# Side-chain swaps in a nanobody against LptE

The target was the LPS-assembly lipoprotein LptE from Pseudomonadota: MRWTILAVAVMLASACGFHVRGDASLSARMQAPYLATPDRYTPFHAELQRSLQAAGAEPAASPETATAVVRVWADETGRNILSISARNTPQEYEVYYRVEYSVTAGGEEILPRQQLALTREYAYDETAVLAKEHEERDIVQALARDLAALVTRRLAAL

The starting nanobody, numbered sequentially along its chain: QVQLQESGGGLVQPGGSLRLSCAASGRIFSDNDMSWFRQAPGKEREFVAVATSGGDATFYADSVQGRFTVSRDDAKNTVYLQMNSLKPEDTAVYYCAIIEFLPSGSIKMYWGQGTQVTVSS

Structure prediction before any mutation:
Amino acid sequence: MRWTILAVAVMLASACGFHVRGDASLSARMQAPYLATPDRYTPFHAELQRSLQAAGAEPAASPETATAVVRVWADETGRNILSISARNTPQEYEVYYRVEYSVTAGGEEILPRQQLALTREYAYDETAVLAKEHEERDIVQALARDLAALVTRRLAAL
Amino acid sequence: QVQLQESGGGLVQPGGSLRLSCAASGRIFSDNDMSWFRQAPGKEREFVAVATSGGDATFYADSVQGRFTVSRDDAKNTVYLQMNSLKPEDTAVYYCAIIEFLPSGSIKMYWGQGTQVTVSS
Repeated sequence: MRWTILAVAVMLASACGFHVRGDASLSARMQAPYLATPDRYTPFHAELQRSLQAAGAEPAASPETATAVVRVWADETGRNILSISARNTPQEYEVYYRVEYSVTAGGEEILPRQQLALTREYAYDETAVLAKEHEERDIVQALARDLAALVTRRLAAL
Repeated sequence: QVQLQESGGGLVQPGGSLRLSCAASGRIFSDNDMSWFRQAPGKEREFVAVATSGGDATFYADSVQGRFTVSRDDAKNTVYLQMNSLKPEDTAVYYCAIIEFLPSGSIKMYWGQGTQVTVSS
């Protein structure tokens, strides 16, 4: 009981120490970023917050307490048709996730607006529409996670 | 009618280097990202690197970070991938891609034909 709590605390301390030493990545101005977004319920927002926390940041609850502001200008997903079957119906789709963001610290723009997108292809099965919609949502979640990792790495270089 | 032409692929030993080029012809909006993807046998195509438009940002997959450098020459509509410290797991067909960002919030992808990179001893 008490030793399980102690073991959890030790693991947290090890993770913090490992992140600080192994990353050598987040500057002081990226220790408490505020994520300014028009929609904080997107997969990208959730994954970016999680990715920043894993890198050792404590995202700020407001811009007033933040060391930097990461402003998200676009956070959008969709799909394009890649191929059409002999019956003239979609056969393959390209799912994409696009984001646009910038960073300011101390009132200074330290990263101008950047646009970034990732894509993944999948085969569509018109006889299993609901199963394919679930698969597409899993793809969108994976793209958001990958984008968040890329963005976190870029932020770490500031 | 945008067409992408990759070049620079080939056979190289582990630890070696290659430089890929991809020239775009046709009309492309200035708001675009120039990127590289790769596909190893039996695997899905995966992201490698991207050079964003109008900015100076580059982004890399974890597996190539620190070894690959992407750059673009907008005057020539050309994107480059400098690949150093090549490993056998880098063996793949490398595809150039251009991502146009449309005002609607959607994207348009243009793909090259691909160039083979083989890393073996």

All structures and outcomes come from comparing computed models, and none was measured.

## The binder's CDR3 and CDR1 along the target's strands

Introducing M to T at position 109 decreased the binder's predicted affinity. M109, in CDR3, had rested against the target's E94 and T119, and the variant could not be placed reliably. The short, branched threonine probably lacked methionine's reach.

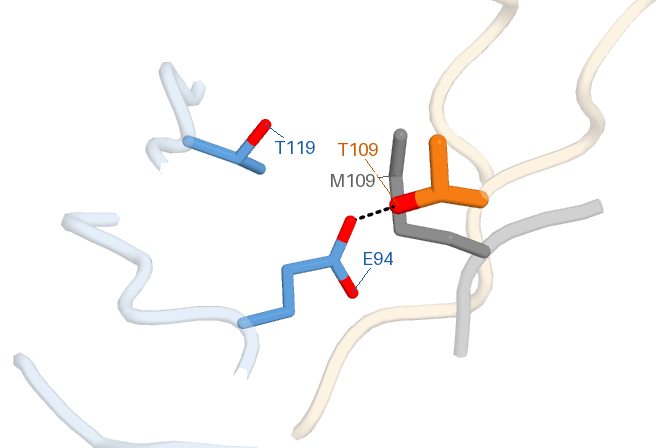
M to T at position 109 near the target's E94 and T119, with the old side chain gray, the new one orange and target residues blue. Here and below, any dashes link polar atoms that lie close in one sampled model; only those that persist from model to model count as bonds in the text.

Against the parent, the best design so far, D to Q at position 33 was predicted to lose on binding. This CDR1 aspartate had only grazed the target's Q115 and L116. With glutamine the binder's placement became uncertain, which such faint contacts do not explain.

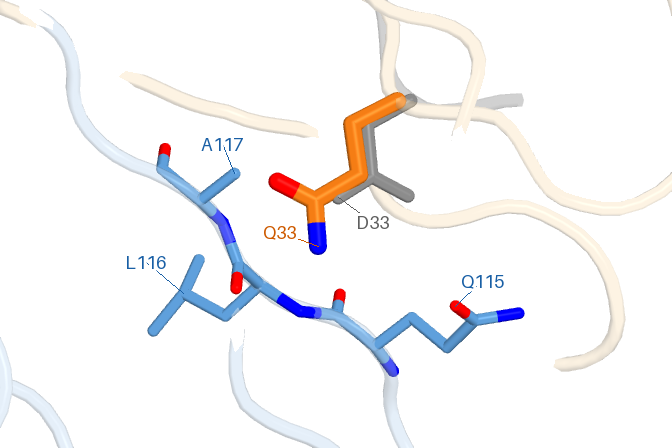
D to Q at position 33, overlaid on the parent's pose, with the target's Q115, L116 and A117.

With L to Y at position 102, the modelled interaction was strongly disfavoured, and no dependable pose emerged. The binder's L102 had hydrogen-bonded to the target's R98 through its backbone. Tyrosine offers the same backbone atoms, so its ring may have acted indirectly, by disturbing CDR3.

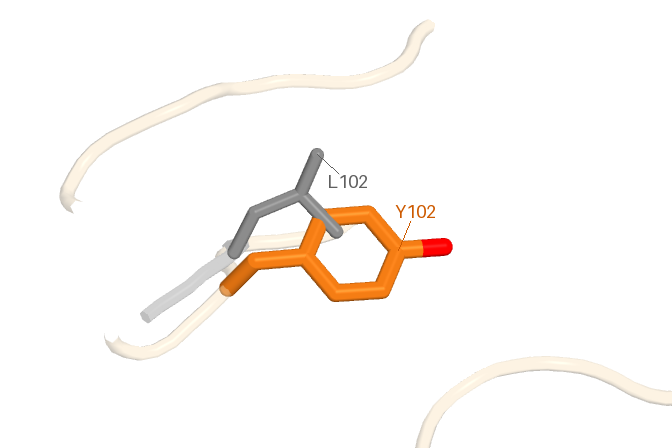
L to Y at position 102, with no target residue close enough to draw.

Introducing F to L at position 101 sharply decreased predicted affinity and left the pose unresolved. This CDR3 phenylalanine had lain against the target's R98, Q115, L116 and A117. Leucine is also hydrophobic, but presumably could not replace the broad, flat ring.

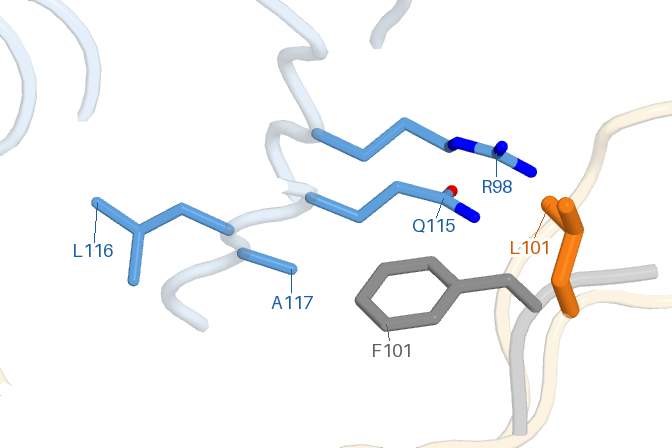
F to L at position 101, overlaid on the parent's pose, with the target's R98, Q115, L116 and A117.

Against the parent, G to Y at position 105 was expected to lose heavily on binding. The binder's G105 had brushed the target's E76, Y96 and R98, whereas the variant found no settled position. The loop may have needed glycine's small size or its freedom to bend.

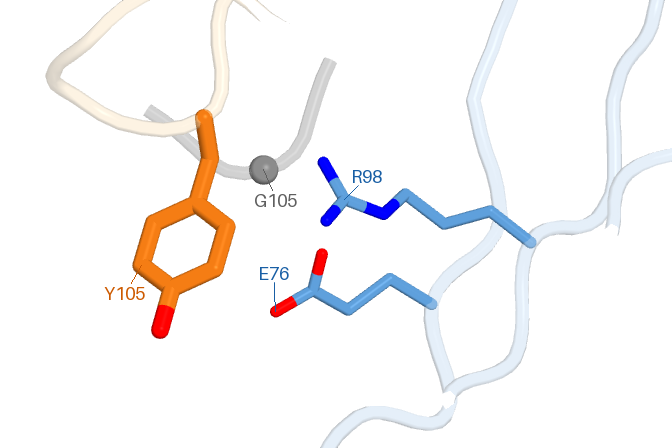
G to Y at position 105, overlaid on the parent's pose, with the target's E76 and R98.

## CDR2 at the target's helix, and CDR3 on its strands

With F to P at position 59, the computed interaction was disfavoured. In CDR2, F59 had spanned the target's strand residue L116 and helix residues L150 and R154. Proline kept only L150, and the pose shifted, bringing the binder's S106 against the target's Y96. The small ring apparently could not bridge strand and helix.

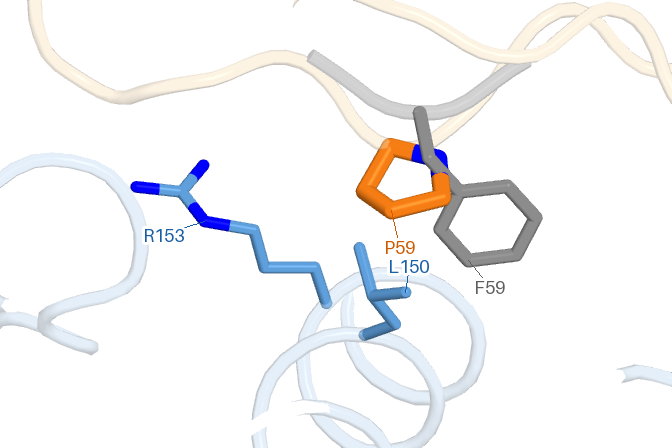
F to P at position 59, with the parent overlaid on the new pose, near the target's L150 and R153.

Introducing I to K at position 107 greatly decreased predicted affinity, leaving no trustworthy pose. The binder's I107 had nestled against the target's Y96 and R98 while its backbone hydrogen-bonded to N80. Lysine probably suffered from bringing a positive charge to a hydrophobic contact beside an arginine.

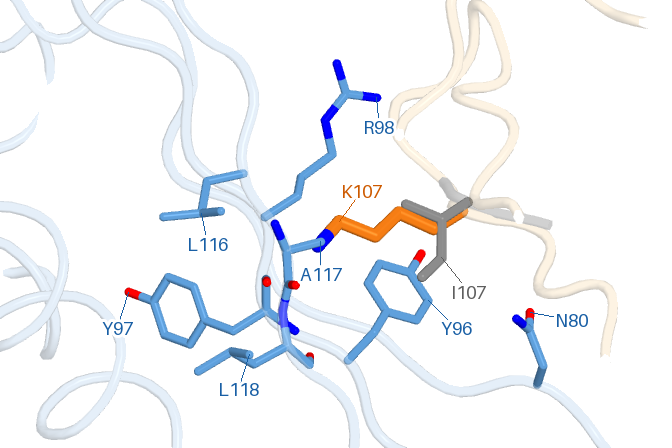
I to K at position 107, overlaid on the parent's pose, with target residues including N80, Y96 and R98.

Against the parent, A to F at position 57 was predicted to lose badly on binding. This CDR2 alanine had made only glancing contact with the target's Q114 and R154, and the variant could not be positioned with confidence. A rigid, nonpolar ring may have fitted poorly beside those polar side chains.

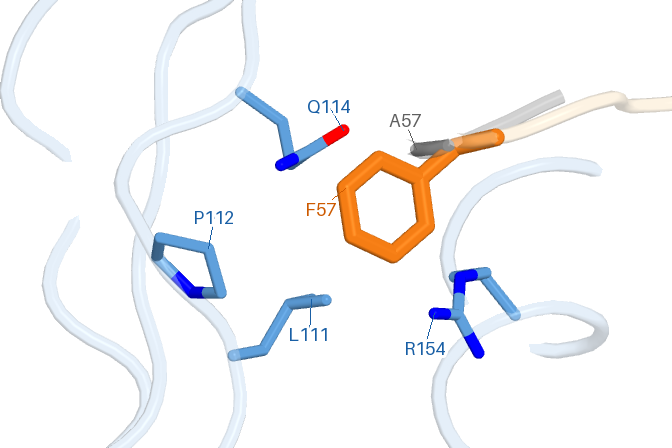
A to F at position 57, with the target's L111, P112, Q114 and R154.

With A to E at position 57, the modelled interaction was strongly favoured. Glutamate reached further than alanine, lying against the target's L111, Q114 and R154 and forming a salt bridge with R154. The binder's Y60 also gained a backbone hydrogen bond to the target's R153. A flexible acid evidently suited this positively charged stretch of helix, and the variant became the parent.

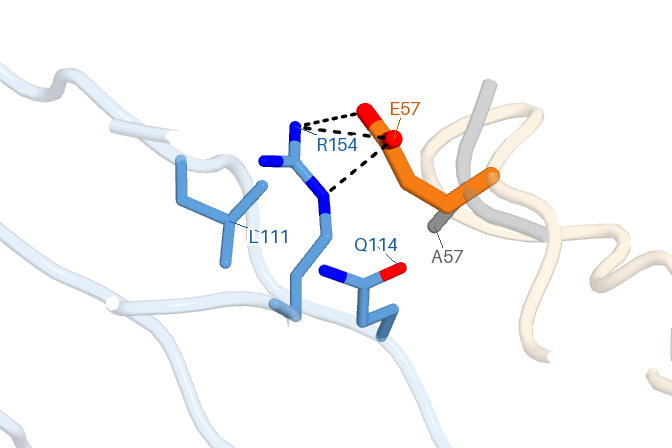
A to E at position 57, with the target's L111, Q114 and R154.

## Around the target's A117 and R98

Introducing D to Q at position 33, this time alongside E57, increased predicted affinity. Aspartate had skimmed the target's Q115, L116 and A117, while the longer, neutral glutamine rested on A117 and hydrogen-bonded to its backbone. The binder gave up contacts from E57 to the target's L111 and from I99 to A117, along with L102's backbone bond to R98.

The swap was carried forward. Since it had lost earlier, its value depended on context, perhaps because E57 steadied a pose that glutamine could use.

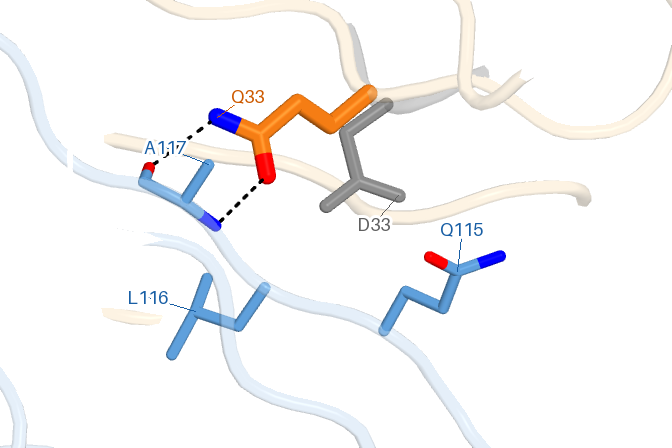
D to Q at position 33, with the target's Q115, L116 and A117.

Against the parent, F to Y at position 101 was expected to lose on binding by a wide margin. Tyrosine stayed against the target's R98 and Q115 and hydrogen-bonded to the backbone of A117, but lost phenylalanine's packing with L116 and A117. The new bond apparently did not repay the lost nonpolar fit.

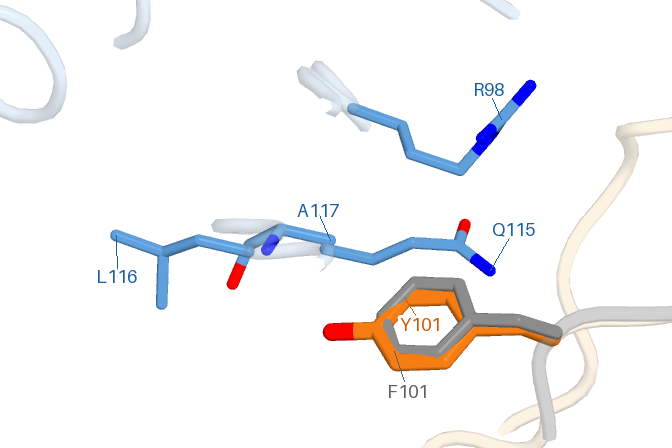
F to Y at position 101, with the target's R98, Q115, L116 and A117.

With I to V at position 107, the computed interaction was essentially unaffected. Valine kept isoleucine's contact with the target's Y96, which the binder's M109 now also touched, while the binder's F101 slipped off the target's L116. A smaller branched hydrophobic residue seemed sufficient, but the parent kept I107.

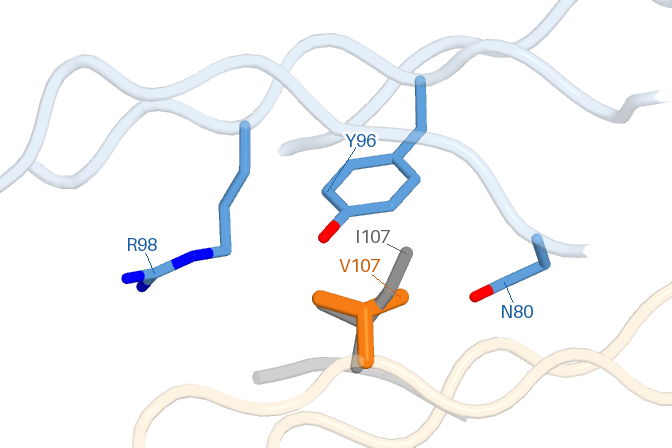
I to V at position 107, with the target's N80, Y96 and R98.

Introducing S to G at position 106 increased predicted affinity. This CDR3 serine had held no lasting contact, whereas glycine's backbone hydrogen-bonded to the target's E76 and R98. The binder's L102 and I107 regained their backbone bonds to the target's R98 and N80 respectively, although its G105 lost one to R98. Glycine's flexibility probably let the loop settle against the strands, and this variant became the parent.

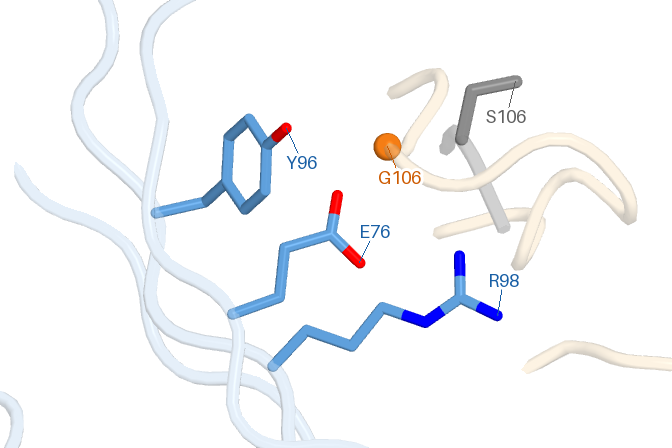
S to G at position 106, with the target's E76, Y96 and R98.

## The binder's aromatic contacts and CDR2

Against the parent, F to W at position 59 was predicted to lose heavily on binding. Tryptophan kept phenylalanine's contacts with the target's L150 and R154 but missed L116, and the binder's framework residue F47 lost L150. Both proline and tryptophan gave up L116, suggesting that this site required a particular shape as well as hydrophobicity.

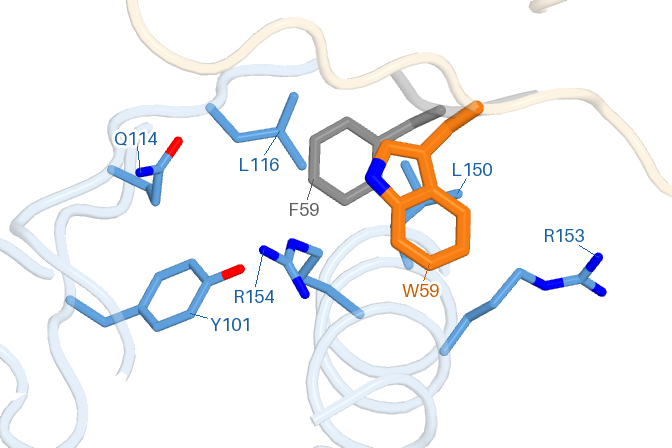
F to W at position 59, with target residues including L116, L150 and R154.

With F to T at position 101, the modelled interaction was strongly disfavoured, and the pose became unreliable. Small, polar threonine probably could not cover the surface that phenylalanine had occupied across the target's R98 and Q115 to A117.

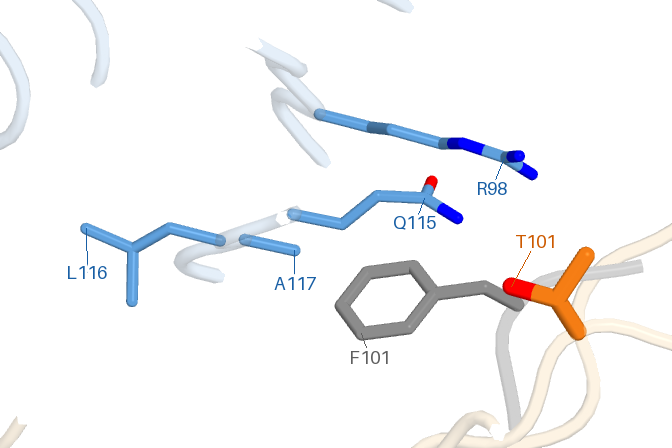
F to T at position 101, overlaid on the parent's pose, with the target's R98, Q115, L116 and A117.

Introducing F to E at position 101 also sharply decreased predicted affinity and gave no convincing pose. Glutamate might in principle pair with the target's R98, but it removed the ring that had also covered Q115, L116 and A117. Every replacement tried here pointed to a need for a flat, wholly nonpolar side chain.

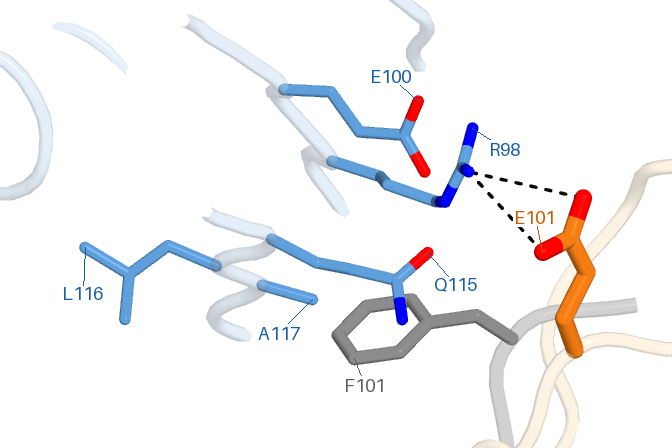
F to E at position 101, with the target's R98, E100, Q115, L116 and A117.

Against the parent, E to S at position 57 was expected to lose badly on binding, and the variant had no well-defined pose. Serine lacks the length and charge with which glutamate had contacted the target's Q114 and paired with R154. Alanine, phenylalanine and serine all fell short here, suggesting that the salt bridge mattered.

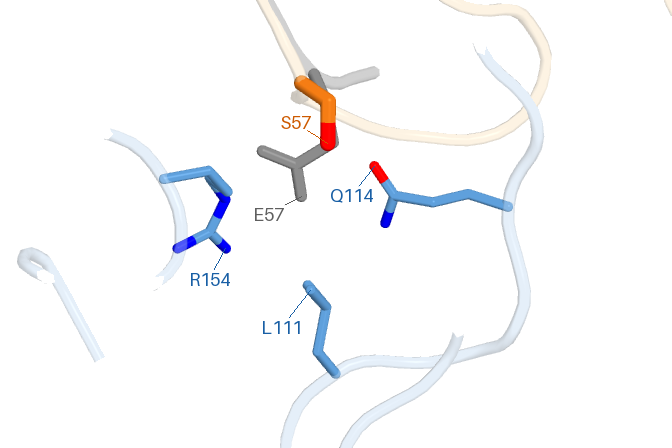
E to S at position 57, overlaid on the parent's pose, with the target's L111, Q114 and R154.

## What LptE wants from a binder

The best design carried three swaps: A to E at position 57, D to Q at position 33 and S to G at position 106. Its modelled interface was confident, and its predicted binding was far better than that of the starting nanobody.

Its sequence: QVQLQESGGGLVQPGGSLRLSCAASGRIFSDNQMSWFRQAPGKEREFVAVATSGGDETFYADSVQGRFTVSRDDAKNTVYLQMNSLKPEDTAVYYCAIIEFLPSGGIKMYWGQGTQVTVSS

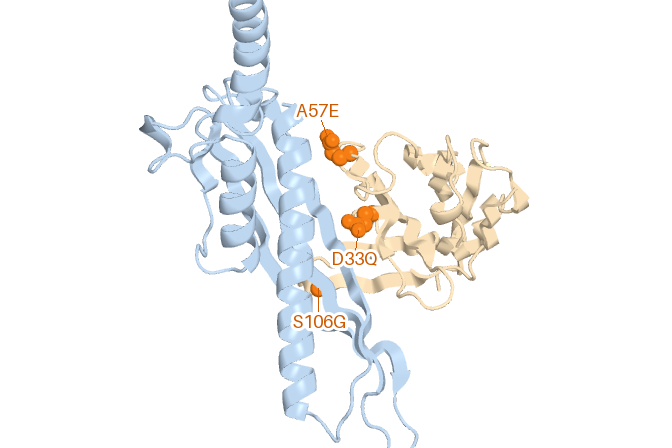
The whole final complex, with the target pale blue, the binder pale orange and the changed side chains as orange spheres.

At the target's helix, the predictions favoured glutamate at binder position 57 to pair with R154, and phenylalanine at 59 to link L150 and R154 with the strand residue L116. The binder's framework added F47 against the target's L118 and L150, and salt bridges from D62 to R153 and from R45 to E121, though these positions were never varied.

Along the target's strands, the predictions favoured phenylalanine at binder position 101, methionine at 109, and isoleucine or valine at 107 against the target's Y96. Glutamine at 33 reached the target's A117 backbone, but helped only once E57 was present. Glycine at 106 appeared to help CDR3 make backbone hydrogen bonds to the target's E76, N80 and R98.

In the binder, the predictions argued against tyrosine at 102 or 105, lysine at 107, threonine at 109 and losing the acid at 57. They also disfavoured every replacement tried for F59 and F101, even other aromatic residues.